The starting design is an antibody Fv modelled against a thioredoxin domain-containing protein from Ignicoccus.

Target: MITSYEEFEEKIKEGVSVVVFTAEWVPASKRLVEKLVEYLENFKVKVIEVDVAMAPRVMSEERVFIIPTVKVYLNGKVVITQEDTTGNVAVDAEHLRRALKEVMKRKGVPLR

Starting design: VH: EVKLEESGGGLVQPGGSMKLSCAASGFTFSKKNMDWVRQSPEKGLEWVAEIEKEAYDYATNYAESVKGRFTISRDDSRSVVYLQMNNLKPEDTGIYYCTGGTLEYWGQGTTLTVSS VL: DIVLTQSPASLAVSLGQRATISCRASESASSSGLNFMNWFQQKAGQPPKFLIYAASNLASGVPARFSGSGSGTDFSLIIHPVEEDDTAVYFCQQFLKLPWTFGGGTKLEIK

A model of the two together, with the target as the first chain:
Amino acid sequence: MITSYEEFEEKIKEGVSVVVFTAEWVPASKRLVEKLVEYLENFKVKVIEVDVAMAPRVMSEERVFIIPTVKVYLNGKVVITQEDTTGNVAVDAEHLRRALKEVMKRKGVPLR
Amino acid sequence: EVKLEESGGGLVQPGGSMKLSCAASGFTFSKKNMDWVRQSPEKGLEWVAEIEKEAYDYATNYAESVKGRFTISRDDSRSVVYLQMNNLKPEDTGIYYCTGGTLEYWGQGTTLTVSS
Amino acid sequence: DIVLTQSPASLAVSLGQRATISCRASESASSSGLNFMNWFQQKAGQPPKFLIYAASNLASGVPARFSGSGSGTDFSLIIHPVEEDDTAVYFCQQFLKLPWTFGGGTKLEIK
Repeated sequence: MITSYEEFEEKIKEGVSVVVFTAEWVPASKRLVEKLVEYLENFKVKVIEVDVAMAPRVMSEERVFIIPTVKVYLNGKVVITQEDTTGNVAVDAEHLRRALKEVMKRKGVPLR
Repeated sequence: EVKLEESGGGLVQPGGSMKLSCAASGFTFSKKNMDWVRQSPEKGLEWVAEIEKEAYDYATNYAESVKGRFTISRDDSRSVVYLQMNNLKPEDTGIYYCTGGTLEYWGQGTTLTVSS
Repeated sequence: DIVLTQSPASLAVSLGQRATISCRASESASSSGLNFMNWFQQKAGQPPKFLIYAASNLASGVPARFSGSGSGTDFSLIIHPVEEDDTAVYFCQQFLKLPWTFGGGTKLEIK
């Protein structure tokens, strides 16, 4: 569980990190983490949860204003931000999976 | 210990230019967003500009009142943030604070006076 | 822009008593159950000092006699018990929506 900005930066610094910003009072945000773990299990990516109540400085430095928010980092640099989730976690995870494939293809980054 | 130190303020005529600098230490500079905030008796505290960290490609945002006249920039290798101010107006007069970490850290400020 | 209105503009409070400072936002400074309001303390001749973030979280080194609360459009800073060192101007600041905006300040004096 991430509680500091320094810990967050260490976890995202290398490779492809799919970060889900969650809160206990938004249960769909927690379920989205589980769905993304499932939908991305065959990809060479890390799925990371940041609970904003446990890590409020990460929330503020990453400019997270909506829960859930999904940000994808490539070697510590943000390449996708998804803030427009529908609340249907299967749909939201599929949208993220498709965006991930498209962006990484254009950047020449293998996902497998 | 976090330290932000502004420099470059002074007296300037309306229409003139000035460049402020802010030297930073005590934190990992490349991983923090940086902002300028100014303070005057008439307007109180006003956010002026931001430059995001490397992870966000150094994206910039400006207050409407300074857009097109001010340019924020940073040099991560030297841990310095700059504010280039052109076409200065009397209403730009105030104390300019360098801030970091989304307004968490503040310098002592440098004073700009725009007067004929 | 989100306009922040602080009240009162100034107050004088006896040592050991409670000081309450209010901040009202022209539109909600909350989203997804999160409160995007900070508080700063500014003593004469000094820069603002980060005091409270996200409405109710104390910044590092801030004593427990400071507290913050509120949501939506209404936020409060409470100092209890007030000490001599608390003489300052206090500002609220929202960080939900650019441009970041500040309240006009509340001057606290200890009598």

All structures and effects on binding described here are computational predictions rather than measurements. Binder residues carry the prefix H: (heavy) or L: (light), target residues carry none, and numbering is sequential along each chain.

The heavy chain makes mostly polar contacts, including salt bridges to Glu9, Arg57, Glu62, Arg63 and Lys77. The light chain, chiefly through CDR-L1, covers a hydrophobic surface comprising Trp25, Val52, Met59, Phe65, Ile66 and Ile67. Each round modifies the incumbent, the best design so far.

## Round 1: L:Leu34Ala + L:Leu96Trp

L:Leu34 in CDR-L1 rests against Trp25, Val52, Met59 and Ile67, and L:Leu96 in CDR-L3 against Phe65. The predicted verdict on replacing both is strongly detrimental. The variant cannot be placed reliably on the target, so its contacts are unknown. Alanine may leave a cavity, or tryptophan may crowd Phe65.

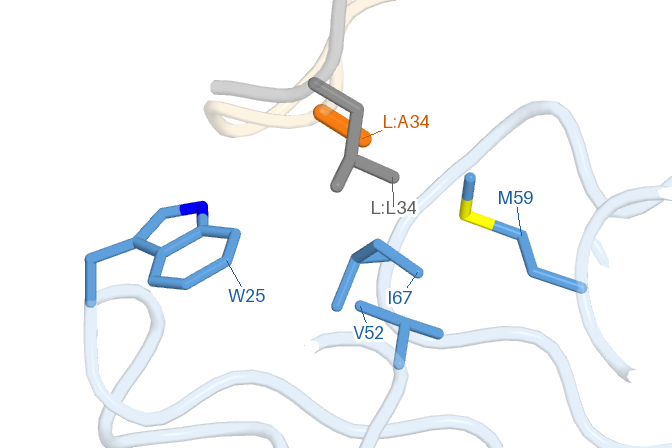
L:Leu34Ala with Trp25, Val52, Met59 and Ile67, showing the old side chain in gray, the new in orange and target residues in blue. Each close-up shows one of several predicted models, with close polar atoms joined by dashes; only those that persist from model to model count as bonds in the text.

## Round 2: H:Lys32Arg + L:Ser32Asp

H:Lys32 in CDR-H1 only grazes Tyr5 and Glu61. L:Ser32 in CDR-L1 lies against Ile66 and Ile67, hydrogen bonding to Trp25 and the Ile67 backbone. Predicted affinity comes out about even with the incumbent, which stays. Arginine packs against Tyr5 and forms salt bridges to Glu6 and Glu61, while aspartate keeps the hydrogen bonds but loses the isoleucine packing. The effects may cancel.

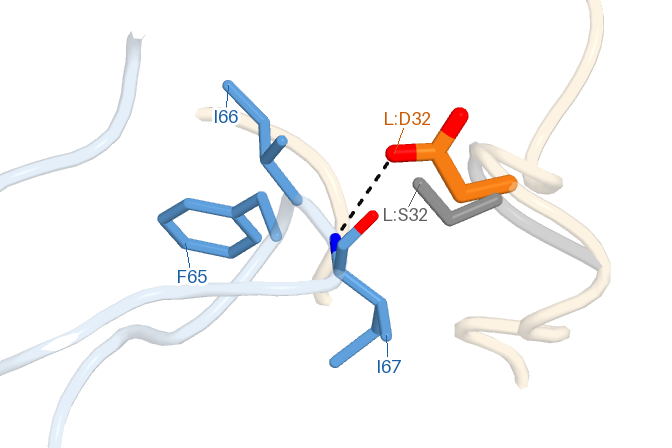
L:Ser32Asp beside Phe65, Ile66 and Ile67.

## Round 3: L:Gly33Asp

L:Gly33 in CDR-L1 makes marginal contact with Trp25. With aspartate there, binding is expected to decrease. The new side chain meets Trp25, but the salt bridge from H:Lys31 to Glu9 disappears. A carboxylate may suit this hydrophobic surface poorly, or the loop may need glycine's flexibility.

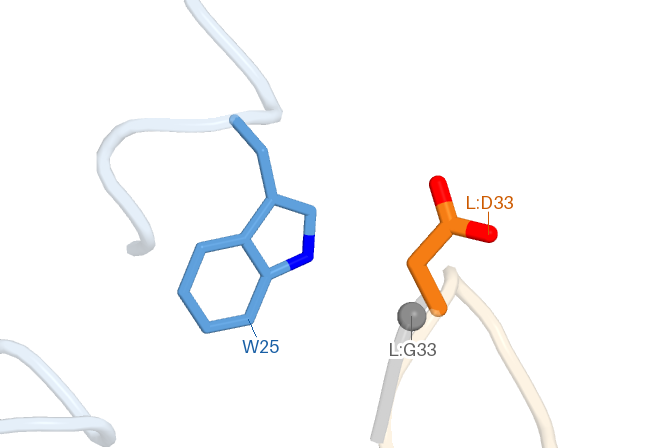
L:Gly33Asp beside Trp25.

## Round 4: H:Lys32Arg

The lysine that skims Tyr5 and Glu61 is now replaced alone. Modelled binding is enhanced, and the variant becomes the incumbent. Arginine packs against both residues and pairs with the charge of Glu61, apparently outweighing repulsion from nearby Arg57. By comparison, L:Ser32Asp seems to cancel this benefit in round 2.

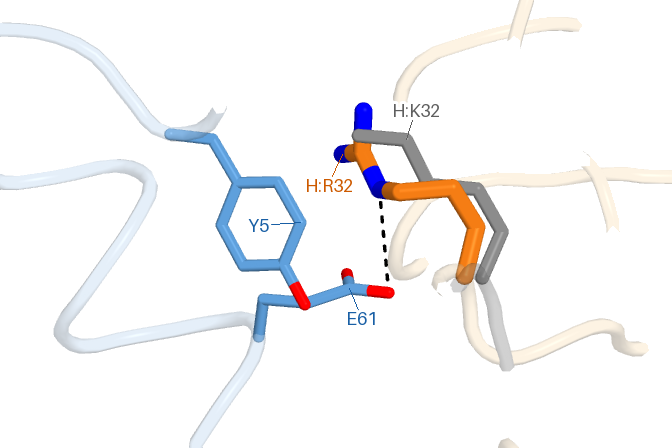
H:Lys32Arg with Tyr5 and Glu61.

## Round 5: L:Phe36Trp

L:Phe36 in CDR-L1 leans on Phe65. Introduced into the incumbent, tryptophan produces essentially no change in predicted binding and is not kept. The larger ring also reaches Met59 and Val64, but losses in heavy-chain contact with Arg57 and Glu61 may offset this.

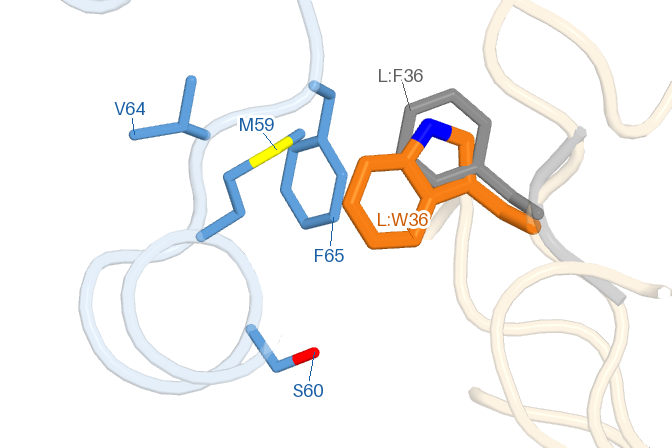
L:Phe36Trp with Met59, Ser60, Val64 and Phe65.

## Round 6: H:Lys53Val + H:Ala55Asn

In CDR-H2, H:Lys53 hydrogen bonds to Tyr5 and forms salt bridges with Glu9 and Glu62, while H:Ala55 pairs backbone to backbone with Val78. The computed verdict is severely detrimental. Asparagine keeps the pairing and adds contacts with Gly76 and Lys77, but valine makes no lasting contact. Removing the positive charge from between two glutamates is the likelier cause.

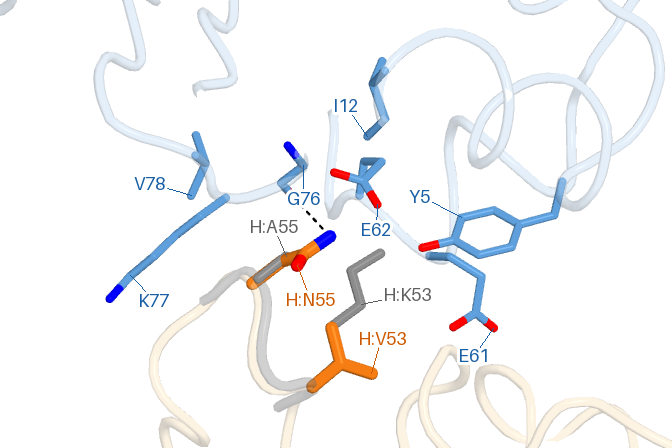
H:Lys53Val + H:Ala55Asn with Tyr5, Glu62, Gly76, Lys77 and Val78.

## Round 7: H:Lys53Arg + L:Ser32Val

These replacements alter the lysine that engages Tyr5, Glu9 and Glu62 and the serine bonded to the Ile67 backbone. Predicted affinity comes out behind the incumbent. Arginine retains Tyr5 and Glu62 but loses the Glu9 bridge, and valine touches Ile67 without hydrogen bonding to it. Either loss could be responsible.

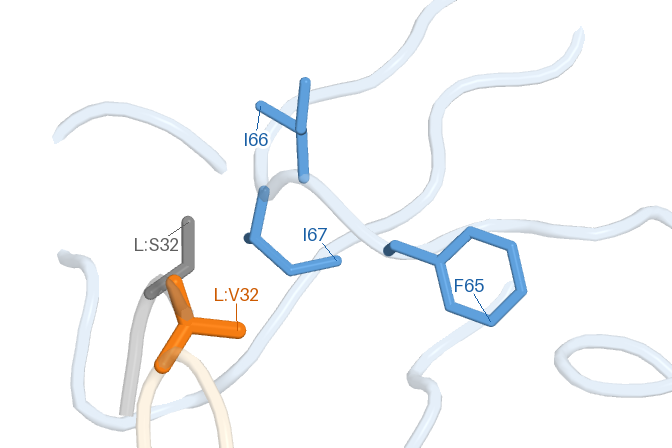
L:Ser32Val beside Phe65, Ile66 and Ile67.

## Round 8: H:Thr102Asn + L:Asn57Arg

H:Thr102 in CDR-H3 hydrogen bonds to Arg57, Glu61 and Arg63, whereas L:Asn57 in CDR-L2 has no stable partner on the target. With both replaced, binding is expected to increase, and the pair is carried forward. H:Asn102 bonds to Arg63 and the Ser60 backbone, and L:Arg57 reaches Pro56. Since position 102 gives up hydrogen bonds, the light chain's added reach may supply the gain, though neither replacement is tested alone.

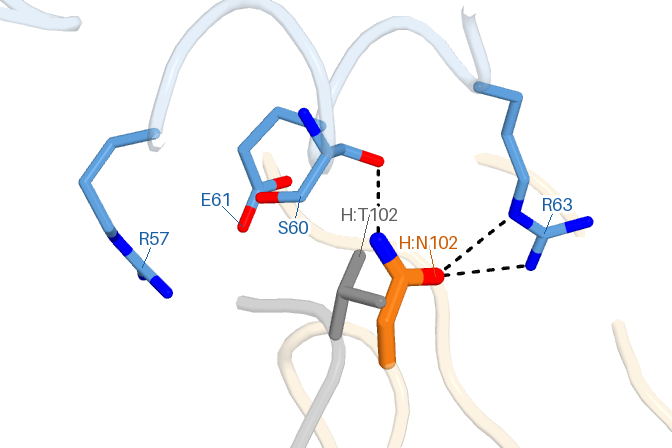
H:Thr102Asn with Arg57, Ser60, Glu61 and Arg63.

## Round 9: H:Asn102Thr + L:Leu34Phe

H:Asn102, bonded to Ser60 and Arg63, reverts to threonine, and the leucine touching Trp25, Val52, Met59 and Ile67 becomes phenylalanine. Following these replacements, predicted binding is enhanced, giving a new incumbent. Threonine recovers its hydrogen bonds, while phenylalanine keeps Val52 and Met59 and trades Trp25 and Ile67 for Pro56. Both the restored network and aromatic packing against proline may contribute.

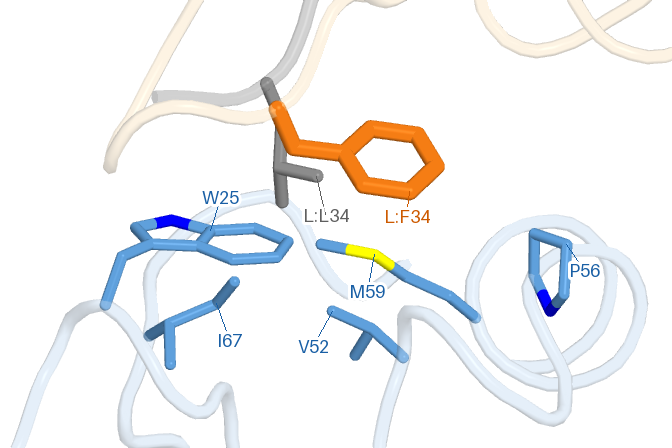
L:Leu34Phe with Trp25, Val52, Pro56, Met59 and Ile67.

## Round 10: H:Thr102Arg + L:Ser32Ile

H:Thr102 again bonds to Arg57, Glu61 and Arg63, and L:Ser32 to Trp25 and Ile67. Replacing them produces a large loss in predicted binding. Arginine exchanges threonine's bonds for one to the Ser60 backbone and brings positive charge close to Arg63. Isoleucine packs against Ile66 and Ile67 but forfeits the bond to the latter. Repulsion and lost hydrogen bonds probably combine.

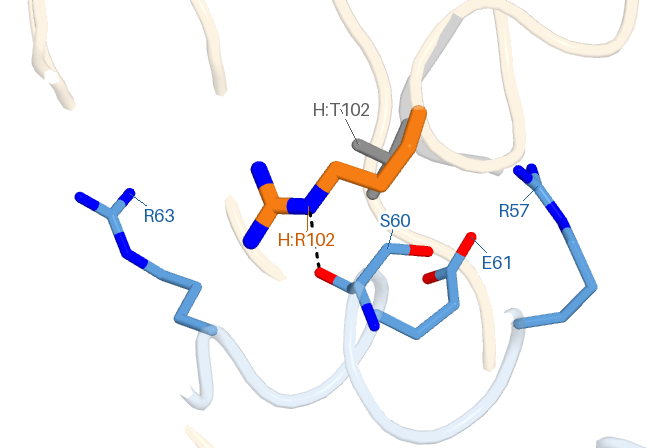
H:Thr102Arg with Arg57, Ser60, Glu61 and Arg63.

## Round 11: H:Glu50Asp

H:Glu50 in CDR-H2 forms a salt bridge with Arg63. Shortening it is predicted to be inconsequential, and the incumbent stands. Aspartate keeps the bridge, suggesting that charge matters more than length here.

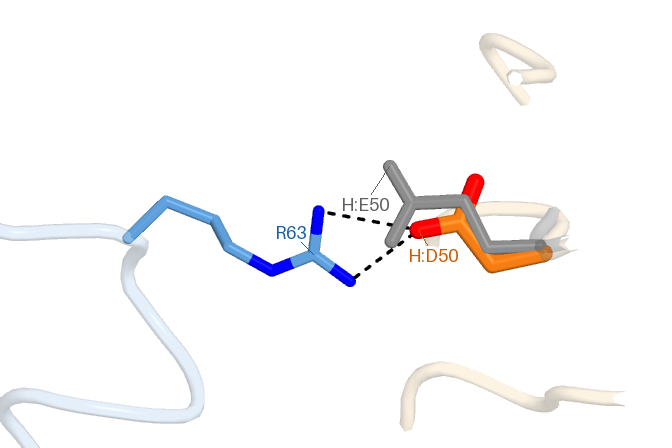
H:Glu50Asp beside Arg63.

## Round 12: H:Tyr56Ser + L:Leu96Arg

H:Tyr56 in CDR-H2 hydrogen bonds to Glu62, Lys71 and Tyr73 and rests on Val78, while L:Leu96 contacts Phe65. The variant's computed affinity falls behind the incumbent's. Serine has no persistent target contact, and arginine only brushes Phe65. Serine is probably too short, and arginine may be a poor substitute for hydrophobic leucine.

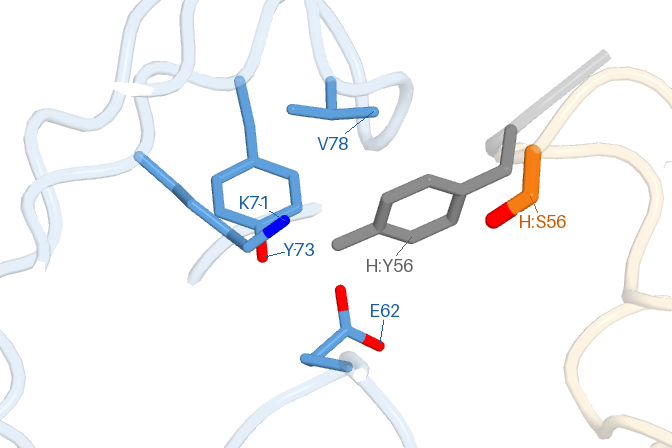
H:Tyr56Ser with Glu62, Lys71, Tyr73 and Val78.

## Round 13: H:Ala55Ser + L:Leu96Lys

H:Ala55 pairs with the Val78 backbone, and L:Leu96 sits against Phe65. Once both are replaced, binding is expected to decrease. Serine preserves the pairing, whereas lysine scarcely meets Phe65, which points to lost leucine packing as the likelier cause.

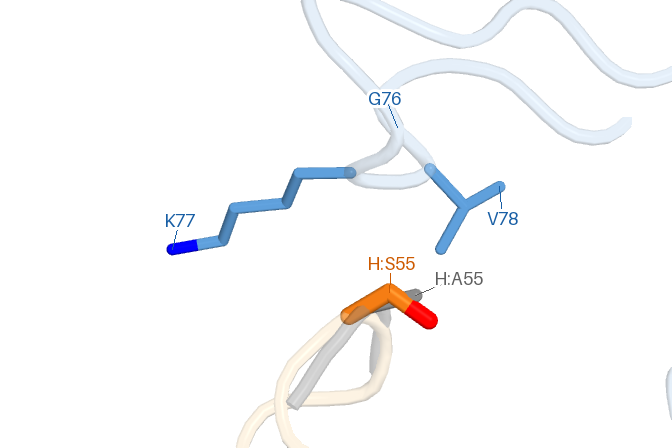
H:Ala55Ser beside Gly76, Lys77 and Val78.

## Round 14: H:Thr102Lys

The threonine linking Arg57, Glu61 and Arg63 is replaced alone. Following the change, modelled binding is reduced. Lysine lies against Ser60 and Glu61 without threonine's hydrogen bonds, a likely cost, and places its charge near Arg63.

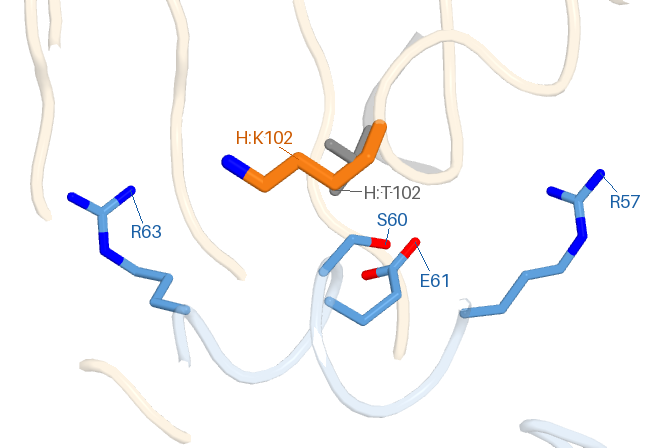
H:Thr102Lys with Arg57, Ser60, Glu61 and Arg63.

## Round 15: H:Thr102Tyr

The same threonine, with the same three partners, becomes tyrosine. This produces a large loss in predicted binding. The ring contacts Ser60, Glu61 and Arg63 but makes none of the former hydrogen bonds. Because neutral tyrosine fares worse than lysine, bulk and lost bonds probably explain more at this position than repulsion does.

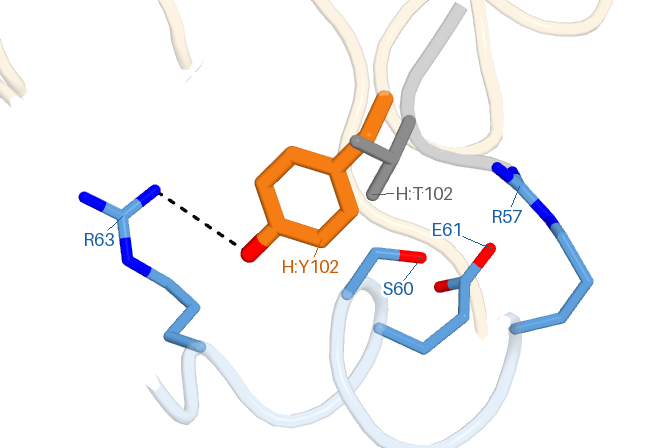
H:Thr102Tyr with Arg57, Ser60, Glu61 and Arg63.

## The resulting design

The best design is the incumbent from round 9, carrying H:Lys32Arg + L:Leu34Phe + L:Asn57Arg. It is predicted to bind far better than the starting design, with a confidently modelled interface.

Final design: VH: EVKLEESGGGLVQPGGSMKLSCAASGFTFSKRNMDWVRQSPEKGLEWVAEIEKEAYDYATNYAESVKGRFTISRDDSRSVVYLQMNNLKPEDTGIYYCTGGTLEYWGQGTTLTVSS VL: DIVLTQSPASLAVSLGQRATISCRASESASSSGFNFMNWFQQKAGQPPKFLIYAASRLASGVPARFSGSGSGTDFSLIIHPVEEDDTAVYFCQQFLKLPWTFGGGTKLEIK

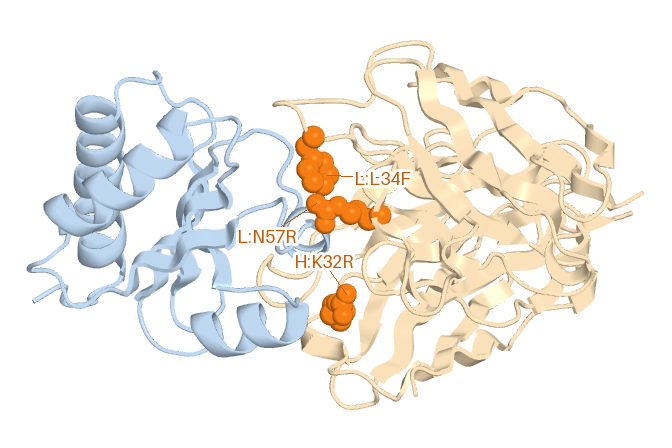
The whole final complex, with the target pale blue, the binder pale orange and side chains that differ from the start as orange spheres.

On the target's charged surface, the predictions favor arginine at H:32 against Tyr5 and Glu61, lysine at H:53 between Glu9 and Glu62, and either acidic residue at H:50 opposite Arg63. They also favor a small hydrogen-bonding residue such as threonine at H:102, and probably tyrosine at H:56.

On the hydrophobic surface, they favor phenylalanine at L:34, an aromatic ring at L:36 and leucine at L:96, with serine at L:32 bonding to the Ile67 backbone and arginine at L:57 extending the contact. The preferences at H:53, H:56, L:34, L:57 and L:96 rest on paired replacements and are less certain. The predictions argue against long or bulky side chains at H:102, aspartate at L:32 or L:33, and positive charge at L:96, and more generally against trading established hydrogen bonds for extra packing.